At the centre of this site stands an arginine, exposed on a helix and carrying a full positive charge. Around it lie two tyrosines, a histidine and a glutamine from a neighbouring helix, and an asparagine-rich loop. A binder therefore meets charge, aromatic surface and polar groups side by side. The target is a MerR family transcriptional regulator from Bacillales; proteins of this family bind DNA and control transcription.

Target sequence: MKGTITINQLARIFDISHHQIRYYEEKGLLFPSYVDKNKYRKYALKEIYQLAQILMLRNLNISINQIKDI

The binder is a nanobody, a single antibody domain that reads its target through three loops, CDR1 to CDR3.

Starting binder sequence: DVQLVESGGGLVNPGGSLRLSCAASGRTISTLAMGWFRQAPGKEREFVVAISSGGKTKDAVSLEGRFTISRDNAKNTVYLQINSLRPEDTAVYYCASVKTPLDEVLRFEEDFDYWGQGTLVTVSS

Co-folded model of the target and the binder:
């Protein structure tokens, strides 16, 4: 089973805007599992855990560069 | 791309107040996280205060609440109000923004993508 969700579904899980997910992608912290032929970003369980970690660390005032080192 | 131009710097007496402006062009800033940094002579650039697109703010605790950020989306401008000026506040003040819409309050230089040229504030000693 593929088990992927869209950027909007991922954003809803964490009650954030999809723009915040794109920001973390631009900063190199989070990448979609793949981008489908219609250009939709898809996220699997691994990426859901990664975003949860990013959000927790950012709430603790950990810099983007420090998160990349983890 | 967004272009940021700071203004309002100058020579002020200790205890005075000053308001800096950061005029943005190239795009609207209503969805962007914005911030102010400063760099005193011989020091690294340091965080002063930031604002999210939703209006939440965070300032550097060491500045004791003397620095307040605000935004005016209609004028596409961000302001820095500096009160109770001290000689150690002498610095070049920089405005910064992200390039991707973001409703997060930021605090690190690496969080921001675009920077203004800076405006000099000199507090007489």
């Amino acid at each position: 089973m593929k088990g992927t969700i869209t950027i909007n579904q991922l954003a809803r899980i964490f009650d954030i805007s999809h723009h915040q997910i794109r920001y973390y992608e631009e900063k190199g912290l989070l990448f979609p599992s793949y981008v489908d032929k219609n250009k939709y970003r898809k996220y699997a369980l691994k990426e859901i855990y990664q975003l949860a970690q990013i959000l927790m660390l950012r709430n603790l005032n950990i810099s983007i560069n420090q998160i990349k080192d983890i | 791309d967004v272009q940021l131009v700071e203004s309002g710097g100058g020579l002020v007496n200790p205890g005075g107040s000053l308001r800096l402006s950061c005029a943005a062009s190239g795009r609207t800033i209503s969805t962007l996280a914005m911030g102010w940094f400063r760099q005193a002579p011989g020091k690294e650039r340091e965080f002063v205060v930031a604002i999210s697109s939703g209006g939440k703010t965070k300032d550097a605790v060491s500045l004791e609440g003397r620095f307040t950020i605000s935004r005016d989306n209609a004028k596409n401008t961000v302001y820095l109000q500096i009160n109770s000026l001290r000689p150690e506040d002498t610095a070049v003040y920089y405005c910064a923004s992200v390039k991707t819409p973001l409703d997060e309050v930021l605090r690190f230089e690496e969080d921001f993508d675009y920077w203004g040229q800076g405006t000099l504030v000199t507090v007489s000693s």

Numbers run sequentially along each chain. The arginine is Arg58; its neighbours include His19, Gln20, Tyr23 and Tyr24, with Asn61 to Asn65 alongside. In the starting model CDR3 makes nearly all the contacts, and Lys58 of CDR2 adds a hydrogen bond to Asn61. Every structure and every change in binding described here is a model's prediction; none has been observed in an experiment.

Each trial alters the template, the best design so far, which at first is the starting binder.

## Trial 1: D103E

The D103E variant is predicted to be a stronger binder than the template, and it becomes the new template. Binder residue 103 lies in CDR3. Asp103 has no steady contact with the target, and Glu103, one carbon longer with the same charge, only grazes Gln20. Meanwhile Val98 and Thr100 lose their packing on Tyr23, and Thr100 its hydrogen bond to Glu26. These contacts do not explain the gain.

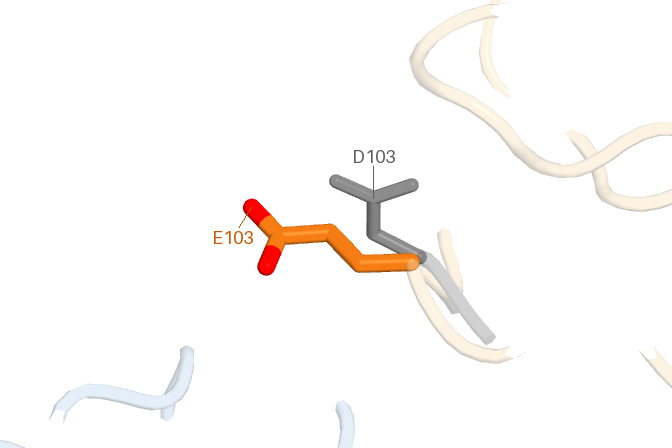
Close-up of D103E, with the old side chain in gray and the new one in orange; no target residue, which would be blue, is close enough to be drawn. In every panel, a dashed line is a polar contact in that particular model; a bond that most other predictions lack is treated as absent in the text.

## Trial 2: E104Q

Here is the call for E104Q: binding is predicted to be far down, and the template stands. In the template, Glu104 of CDR3 forms a salt bridge with Arg58, packs against it, and hydrogen-bonds to Gln20 and Tyr24. Gln104 keeps only the Tyr24 bond. The two side chains are nearly the same size, so the likely cause is the missing negative charge opposite Arg58.

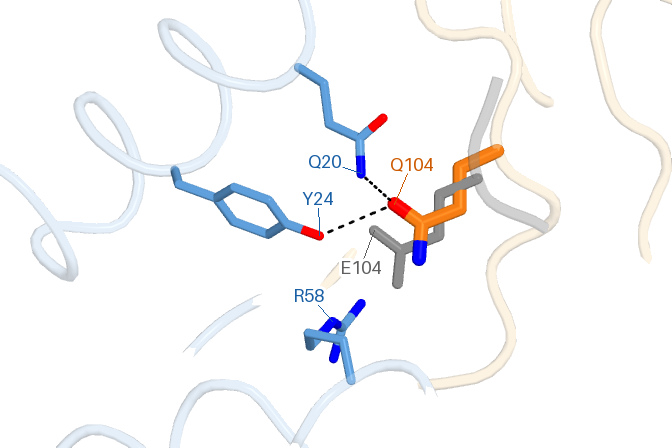
Close-up of E104Q, with target residues Gln20, Tyr24 and Arg58.

## Trial 3: E104Y

For E104Y, binding is predicted to deteriorate greatly versus the template, which is kept. The same glutamate gives way to a large aromatic residue, and the model cannot place Tyr104 with confidence. Aromatic neighbours are at hand in Tyr23 and Tyr24, but tyrosine has no negative charge to offer Arg58, which probably matters more.

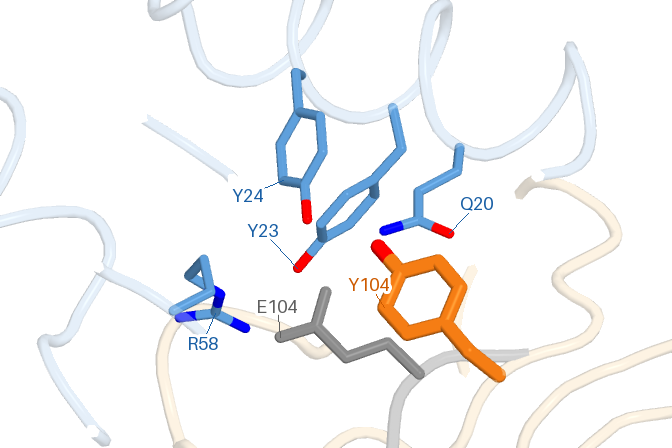
Close-up of E104Y, with target residues Gln20, Tyr23, Tyr24 and Arg58.

## Trial 4: L102F/E104H

Affinity for the target following L102F/E104H, with the template as reference, is predicted to decrease greatly; the template remains. Phe102 packs on Gln20 and Tyr23 just as Leu102 does. His104 keeps a hydrogen bond to Gln20 but loses Tyr24 and the salt bridge with Arg58. New contacts from Thr100 to Arg22 and Tyr23, and from Glu103 to Ser17, do not compensate. The lost salt bridge is a plausible cause, though the pair does not separate the two effects.

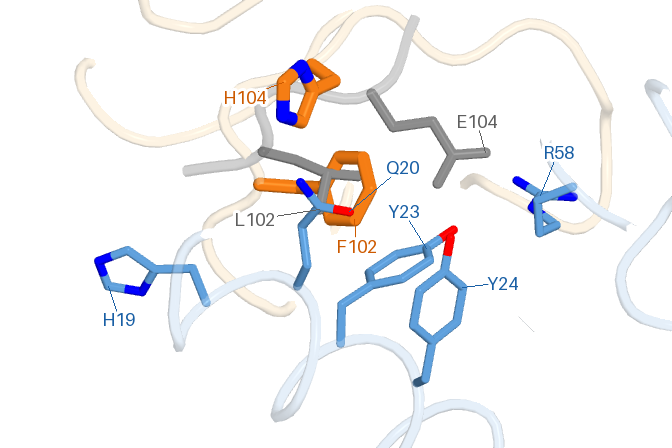
Close-up of L102F/E104H, with target residues His19, Gln20, Tyr23, Tyr24 and Arg58.

## Trial 5: E103N

Carrying E103N, the modelled complex appears less stable than the template, which is retained. Asn103 is shorter than Glu103 and uncharged. It gives up the light touch on Gln20, and the neighbouring Glu104 loses its hydrogen bond to that same residue. The shorter side chain probably reaches less of the target.

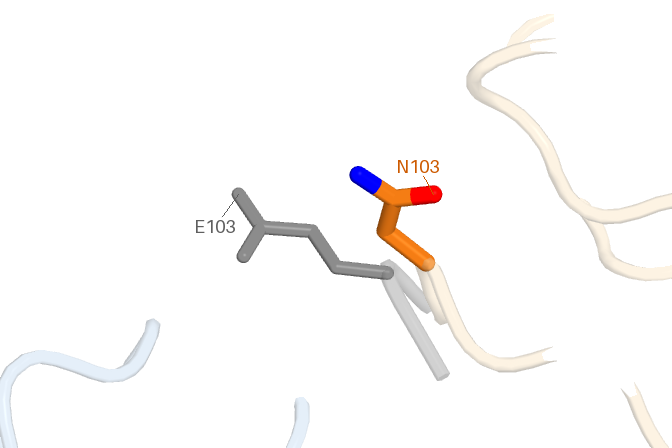
Close-up of E103N; no target residue is close enough to be drawn.

## Trial 6: P101L

With P101L, this binder is predicted to grip the target about the same, and the template is left unchanged. Pro101 of CDR3 rests against His19, and so does Leu101. Both side chains are nonpolar, which may be why the model treats them as near equivalents.

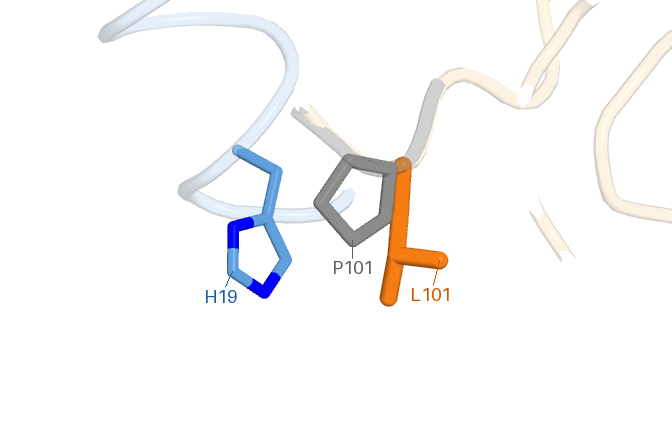
Close-up of P101L, with target residue His19.

## Trial 7: F108E

The F108E variant is predicted to be a much weaker binder than the template, which stays in place. Phe108 of CDR3 covers Asn61, Ile62 and Ser63 of the target loop. Glu108 has no confidently modelled position there. Replacing a broad aromatic ring with a charged, flexible chain probably sacrifices that packing.

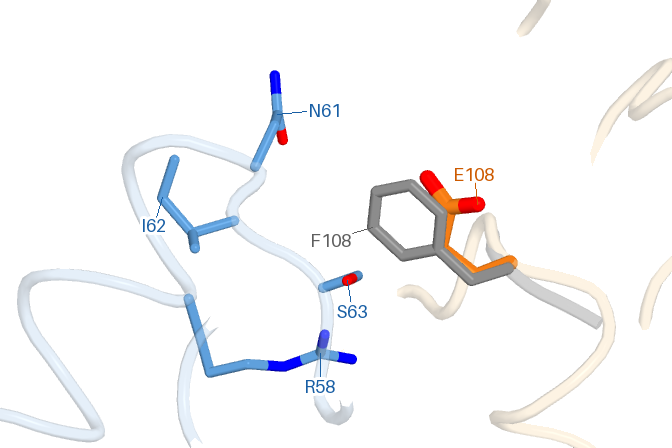
Close-up of F108E, with target residues Arg58, Asn61, Ile62 and Ser63.

## Trial 8: G54N/F108H

Here is the call for G54N/F108H: binding is predicted to be up, and the double variant becomes the template. Residue 54, in CDR2, has no steady target contact before or after. His108 still packs on Asn61 and Ser63, though no longer on Ile62, and its side chain hydrogen-bonds to the backbone of Asn61. Leu106 also comes to pack on Tyr23. Histidine is aromatic yet polar, which plausibly suits this loop, but the gain belongs to the pair.

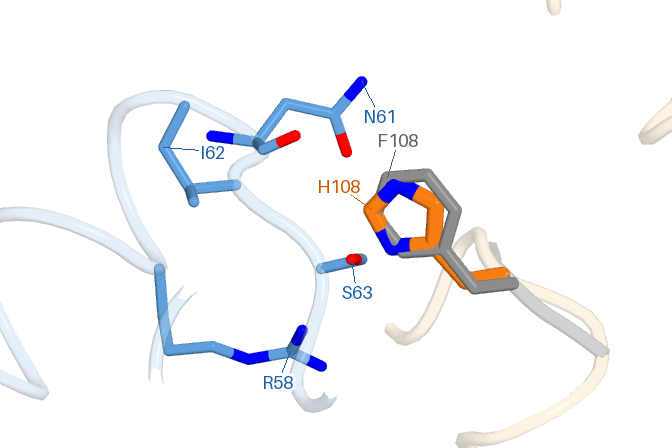
Close-up of F108H, with target residues Arg58, Asn61, Ile62 and Ser63.

## Trial 9: V98A

For V98A, binding is predicted to improve over the template, and the variant is carried forward. Neither Val98 nor Ala98, early in CDR3, steadily touches the target. The changes lie elsewhere: Thr100 now packs on His19, while Glu103 packs on Ile16 and hydrogen-bonds to the backbone of Ser17. Glu110 loses a bond to Ser63, and Asp113 its salt bridge with Lys27. Any benefit is probably indirect, with the smaller side chain letting the loop settle differently.

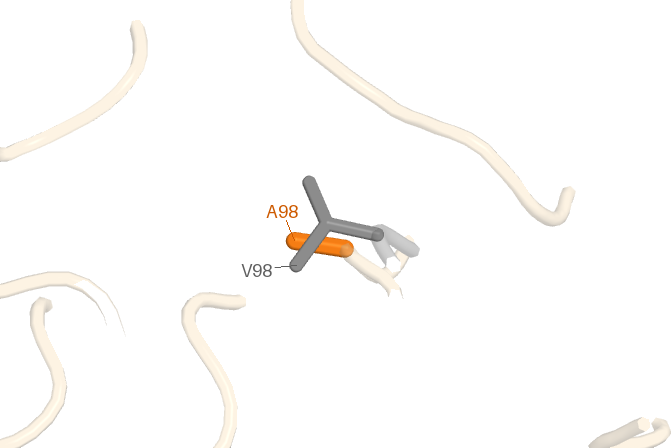
Close-up of V98A; no target residue is close enough to be drawn.

## Trial 10: E110D

Affinity for the target following E110D, with the template as reference, is predicted to decrease greatly; the template holds. Glu110 of CDR3 hydrogen-bonds through its backbone to Lys27, and through its side chain to Asn65 and the backbones of Ile64 and Asn65. Asp110 keeps only the bonds to those two backbones, and adds packing on Asn65. The contacts of Thr100 with His19 and of Glu103 with Ile16 and Ser17 also vanish. The charge is unchanged, so the shorter reach is the likely problem.

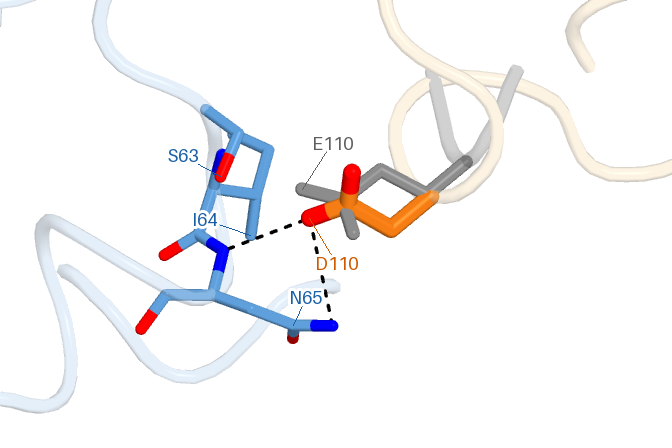
Close-up of E110D, with target residues Ser63, Ile64 and Asn65.

## Trial 11: L102T

Carrying L102T, the modelled complex appears less stable than the template, which is kept. Leu102 packs on both Gln20 and Tyr23; Thr102 reaches only Tyr23. Thr100 and Glu103 again lose their contacts with His19, Ile16 and Ser17, although Lys99, Thr100 and Glu110 find new ones. A smaller, more polar side chain probably covers the tyrosine less well.

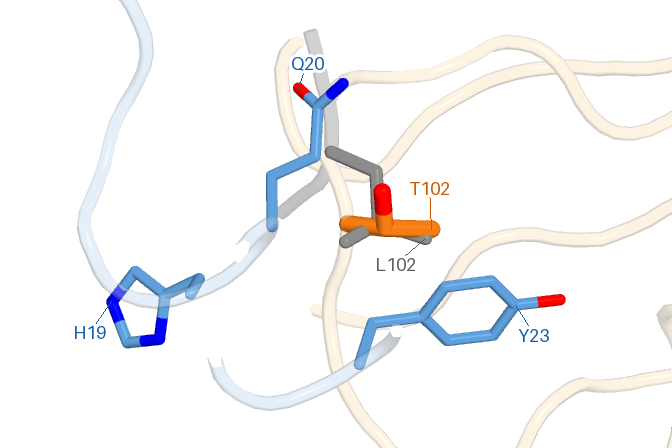
Close-up of L102T, with target residues His19, Gln20 and Tyr23.

## Trial 12: L102T/E110D

With L102T/E110D, this binder is predicted to grip the target far worse, so the template is unchanged. Thr102 again packs on Tyr23 alone, and Asp110 now merely brushes Ser63 and Asn65. A new hydrogen bond from Asp111 to the backbone of Ile64 does not make up the loss. Each substitution is also unfavorable alone, so the combined result is unsurprising.

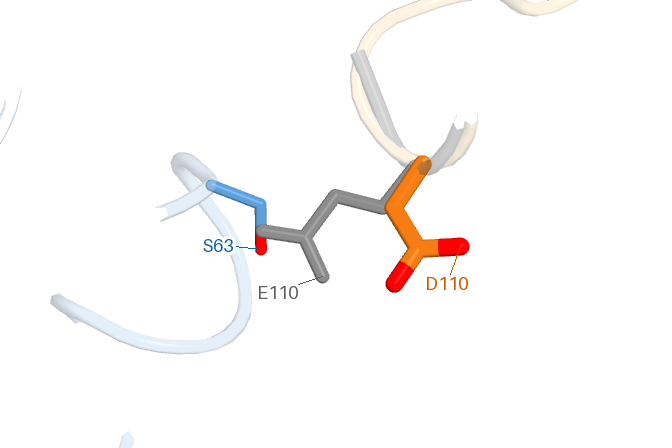
Close-up of E110D, the old binder laid onto the new pose, with target residue Ser63.

## Trial 13: E104R

The E104R variant is predicted to be a much weaker binder than the template, which persists. By this stage Glu104 also hydrogen-bonds to Gln20 through its backbone, besides its side-chain contacts with Gln20, Tyr24 and Arg58. Arg104 has no confident placement. Here a positive charge replaces a negative one, and it would probably repel Arg58.

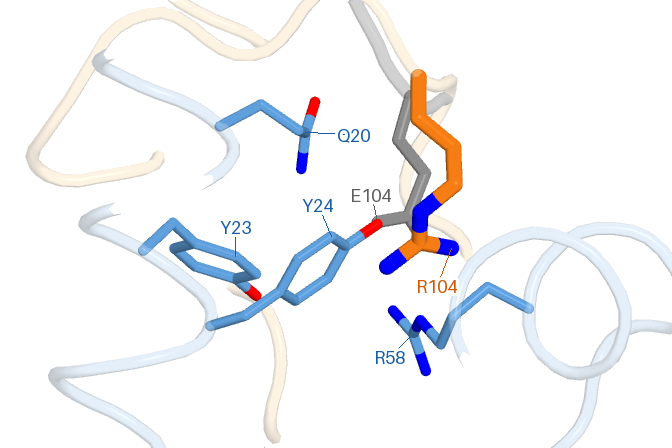
Close-up of E104R, the variant laid onto the earlier design's pose, with target residues Gln20, Tyr23, Tyr24 and Arg58.

## Trial 14: E104D/L106V

Here is the call for E104D/L106V: binding is predicted to be far down, and the template stays. Glu104 holds Arg58, and Leu106 packs on Tyr23; neither Asp104 nor Val106 is placed with confidence. Both replacements are shorter than the originals, which may weaken their reach, but the trial cannot say which one does the damage.

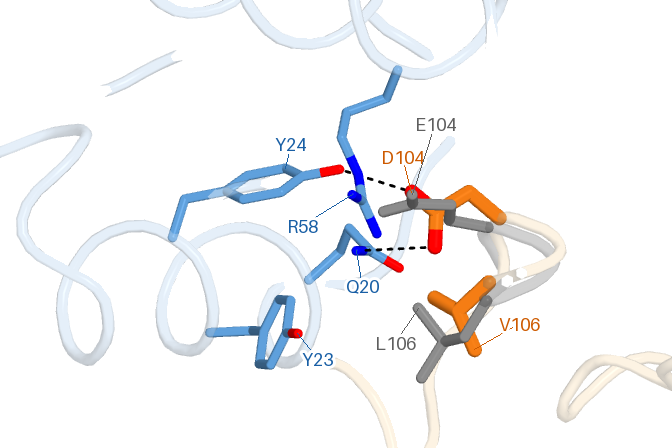
Close-up of E104D/L106V, with target residues Gln20, Tyr23, Tyr24 and Arg58.

## Trial 15: T28S/E110D

For T28S/E110D, binding is predicted to deteriorate greatly versus the template, which is retained. Residue 28, in CDR1, has no steady target contact in either form. Asp110 here keeps every hydrogen bond of Glu110 and adds packing on Asn65, so its own contacts do not explain the result. The losses lie at Thr100 and Glu103, which again let go of His19, Ile16 and Ser17.

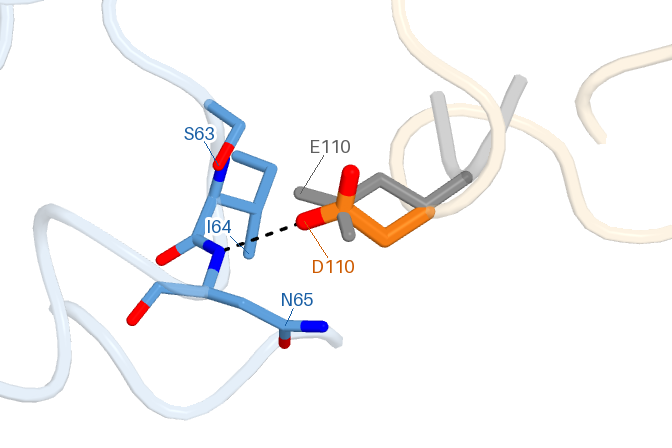
Close-up of E110D, with target residues Ser63, Ile64 and Asn65.

## Trial 16: L102G

Affinity for the target following L102G, with the template as reference, is predicted to decrease; the template remains. Gly102 has no side chain to lay on Tyr23 and only skims Gln20. Arg107 also loses its hydrogen bonds to the backbones of Arg58 and Asn59. The missing nonpolar surface is the likely cause, and new packing by Lys99 and Thr100 does not restore it.

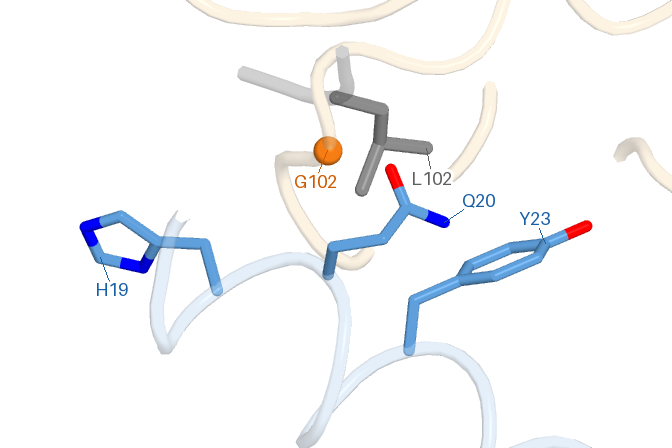
Close-up of L102G, with target residues His19, Gln20 and Tyr23.

## Trial 17: P101G

Carrying P101G, the modelled complex appears much less stable than the template, which is left as it is. Gly101 hardly meets His19, where Pro101 packs firmly. Thr100 leaves His19 too, and Glu103 loses Ile16 and Ser17. Removing the nonpolar side chain probably strips away cover that proline, like leucine, provides.

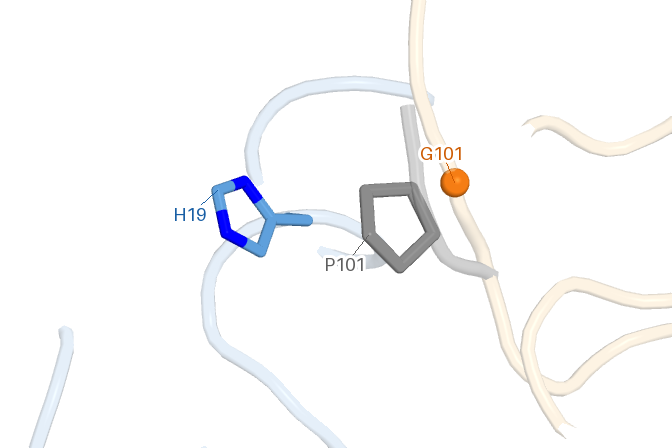
Close-up of P101G, with target residue His19.

## Trial 18: E109D/E110D

With E109D/E110D, this binder is predicted to grip the target far worse, and the template is kept. Residue 109 has no steady target contact in either form. Asp110 holds Lys27 and Asn65 and gains Ser63, but drops the backbone of Ile64. As in the other variants with Asp110, Thr100 and Glu103 lose their contacts with His19, Ile16 and Ser17.

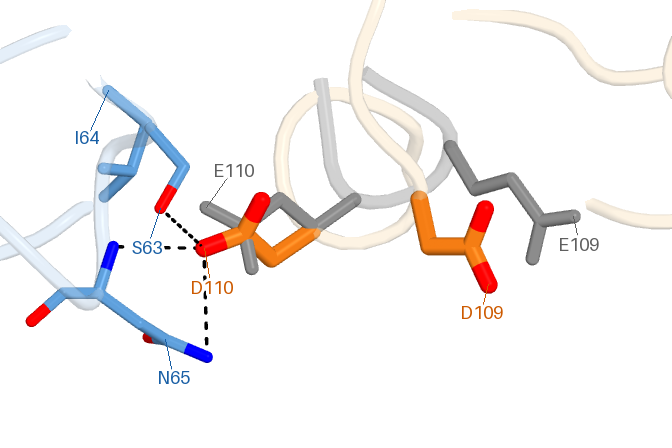
Close-up of E109D/E110D, with target residues Ser63, Ile64 and Asn65.

## Trial 19: K99G/L106F

The K99G/L106F variant is predicted to be a much weaker binder than the template, which stands. Lys99 forms a salt bridge with Glu26, and Leu106 packs on Tyr23; neither replacement is confidently placed. Glycine cannot supply the lost positive charge, a probable part of the cost, but the share due to Phe106 is unknown.

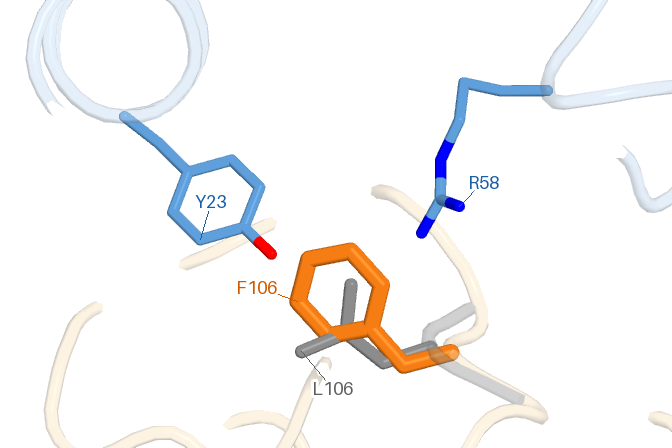
Close-up of L106F, with target residues Tyr23 and Arg58.

## The final design

The best design is the variant from trial 9, which carries G54N, V98A, D103E and F108H. It is predicted to bind far better than the starting binder.

Final binder sequence: DVQLVESGGGLVNPGGSLRLSCAASGRTISTLAMGWFRQAPGKEREFVVAISSNGKTKDAVSLEGRFTISRDNAKNTVYLQINSLRPEDTAVYYCASAKTPLEEVLRHEEDFDYWGQGTLVTVSS

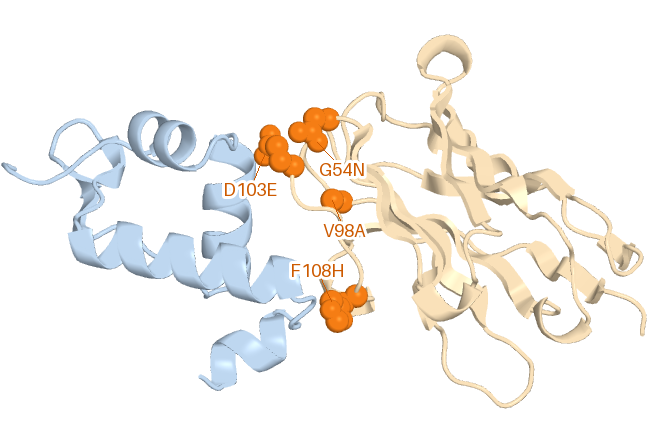
The whole final complex, target in pale blue and binder in pale orange, with the side chains that differ from the start shown as orange spheres.

## What this target wants from a binder

The predictions favor a CDR3 that matches the site's charges and covers its aromatic residues. Position 104 should carry glutamate, facing Arg58: neutral glutamine, tyrosine and positive arginine all fare far worse, and histidine and aspartate do too, though each was tried with a second change. Position 110 also favors glutamate. Aspartate there is strongly unfavorable alone and in every combination, even when its local contacts survive.

Nonpolar side chains suit the surface formed by His19, Gln20 and Tyr23. Leucine at 102 is preferred to threonine or glycine, while 101 accepts proline or leucine but not glycine. At 103, glutamate is favored over aspartate and asparagine. At 108, histidine may combine packing with a hydrogen bond to the Asn61 loop, though its gain came with G54N; glutamate is to be avoided. Alanine is preferred to valine at 98, despite touching nothing.

Lys99 and Leu106 appear worth keeping, opposite Glu26 and Tyr23, but their replacements were tested only in pairs. Arg107 and Asp111 also make polar contacts in the final model, and neither was varied. Overall, the predictions caution against shortening a contact residue or removing its charge, even when the substitution looks conservative.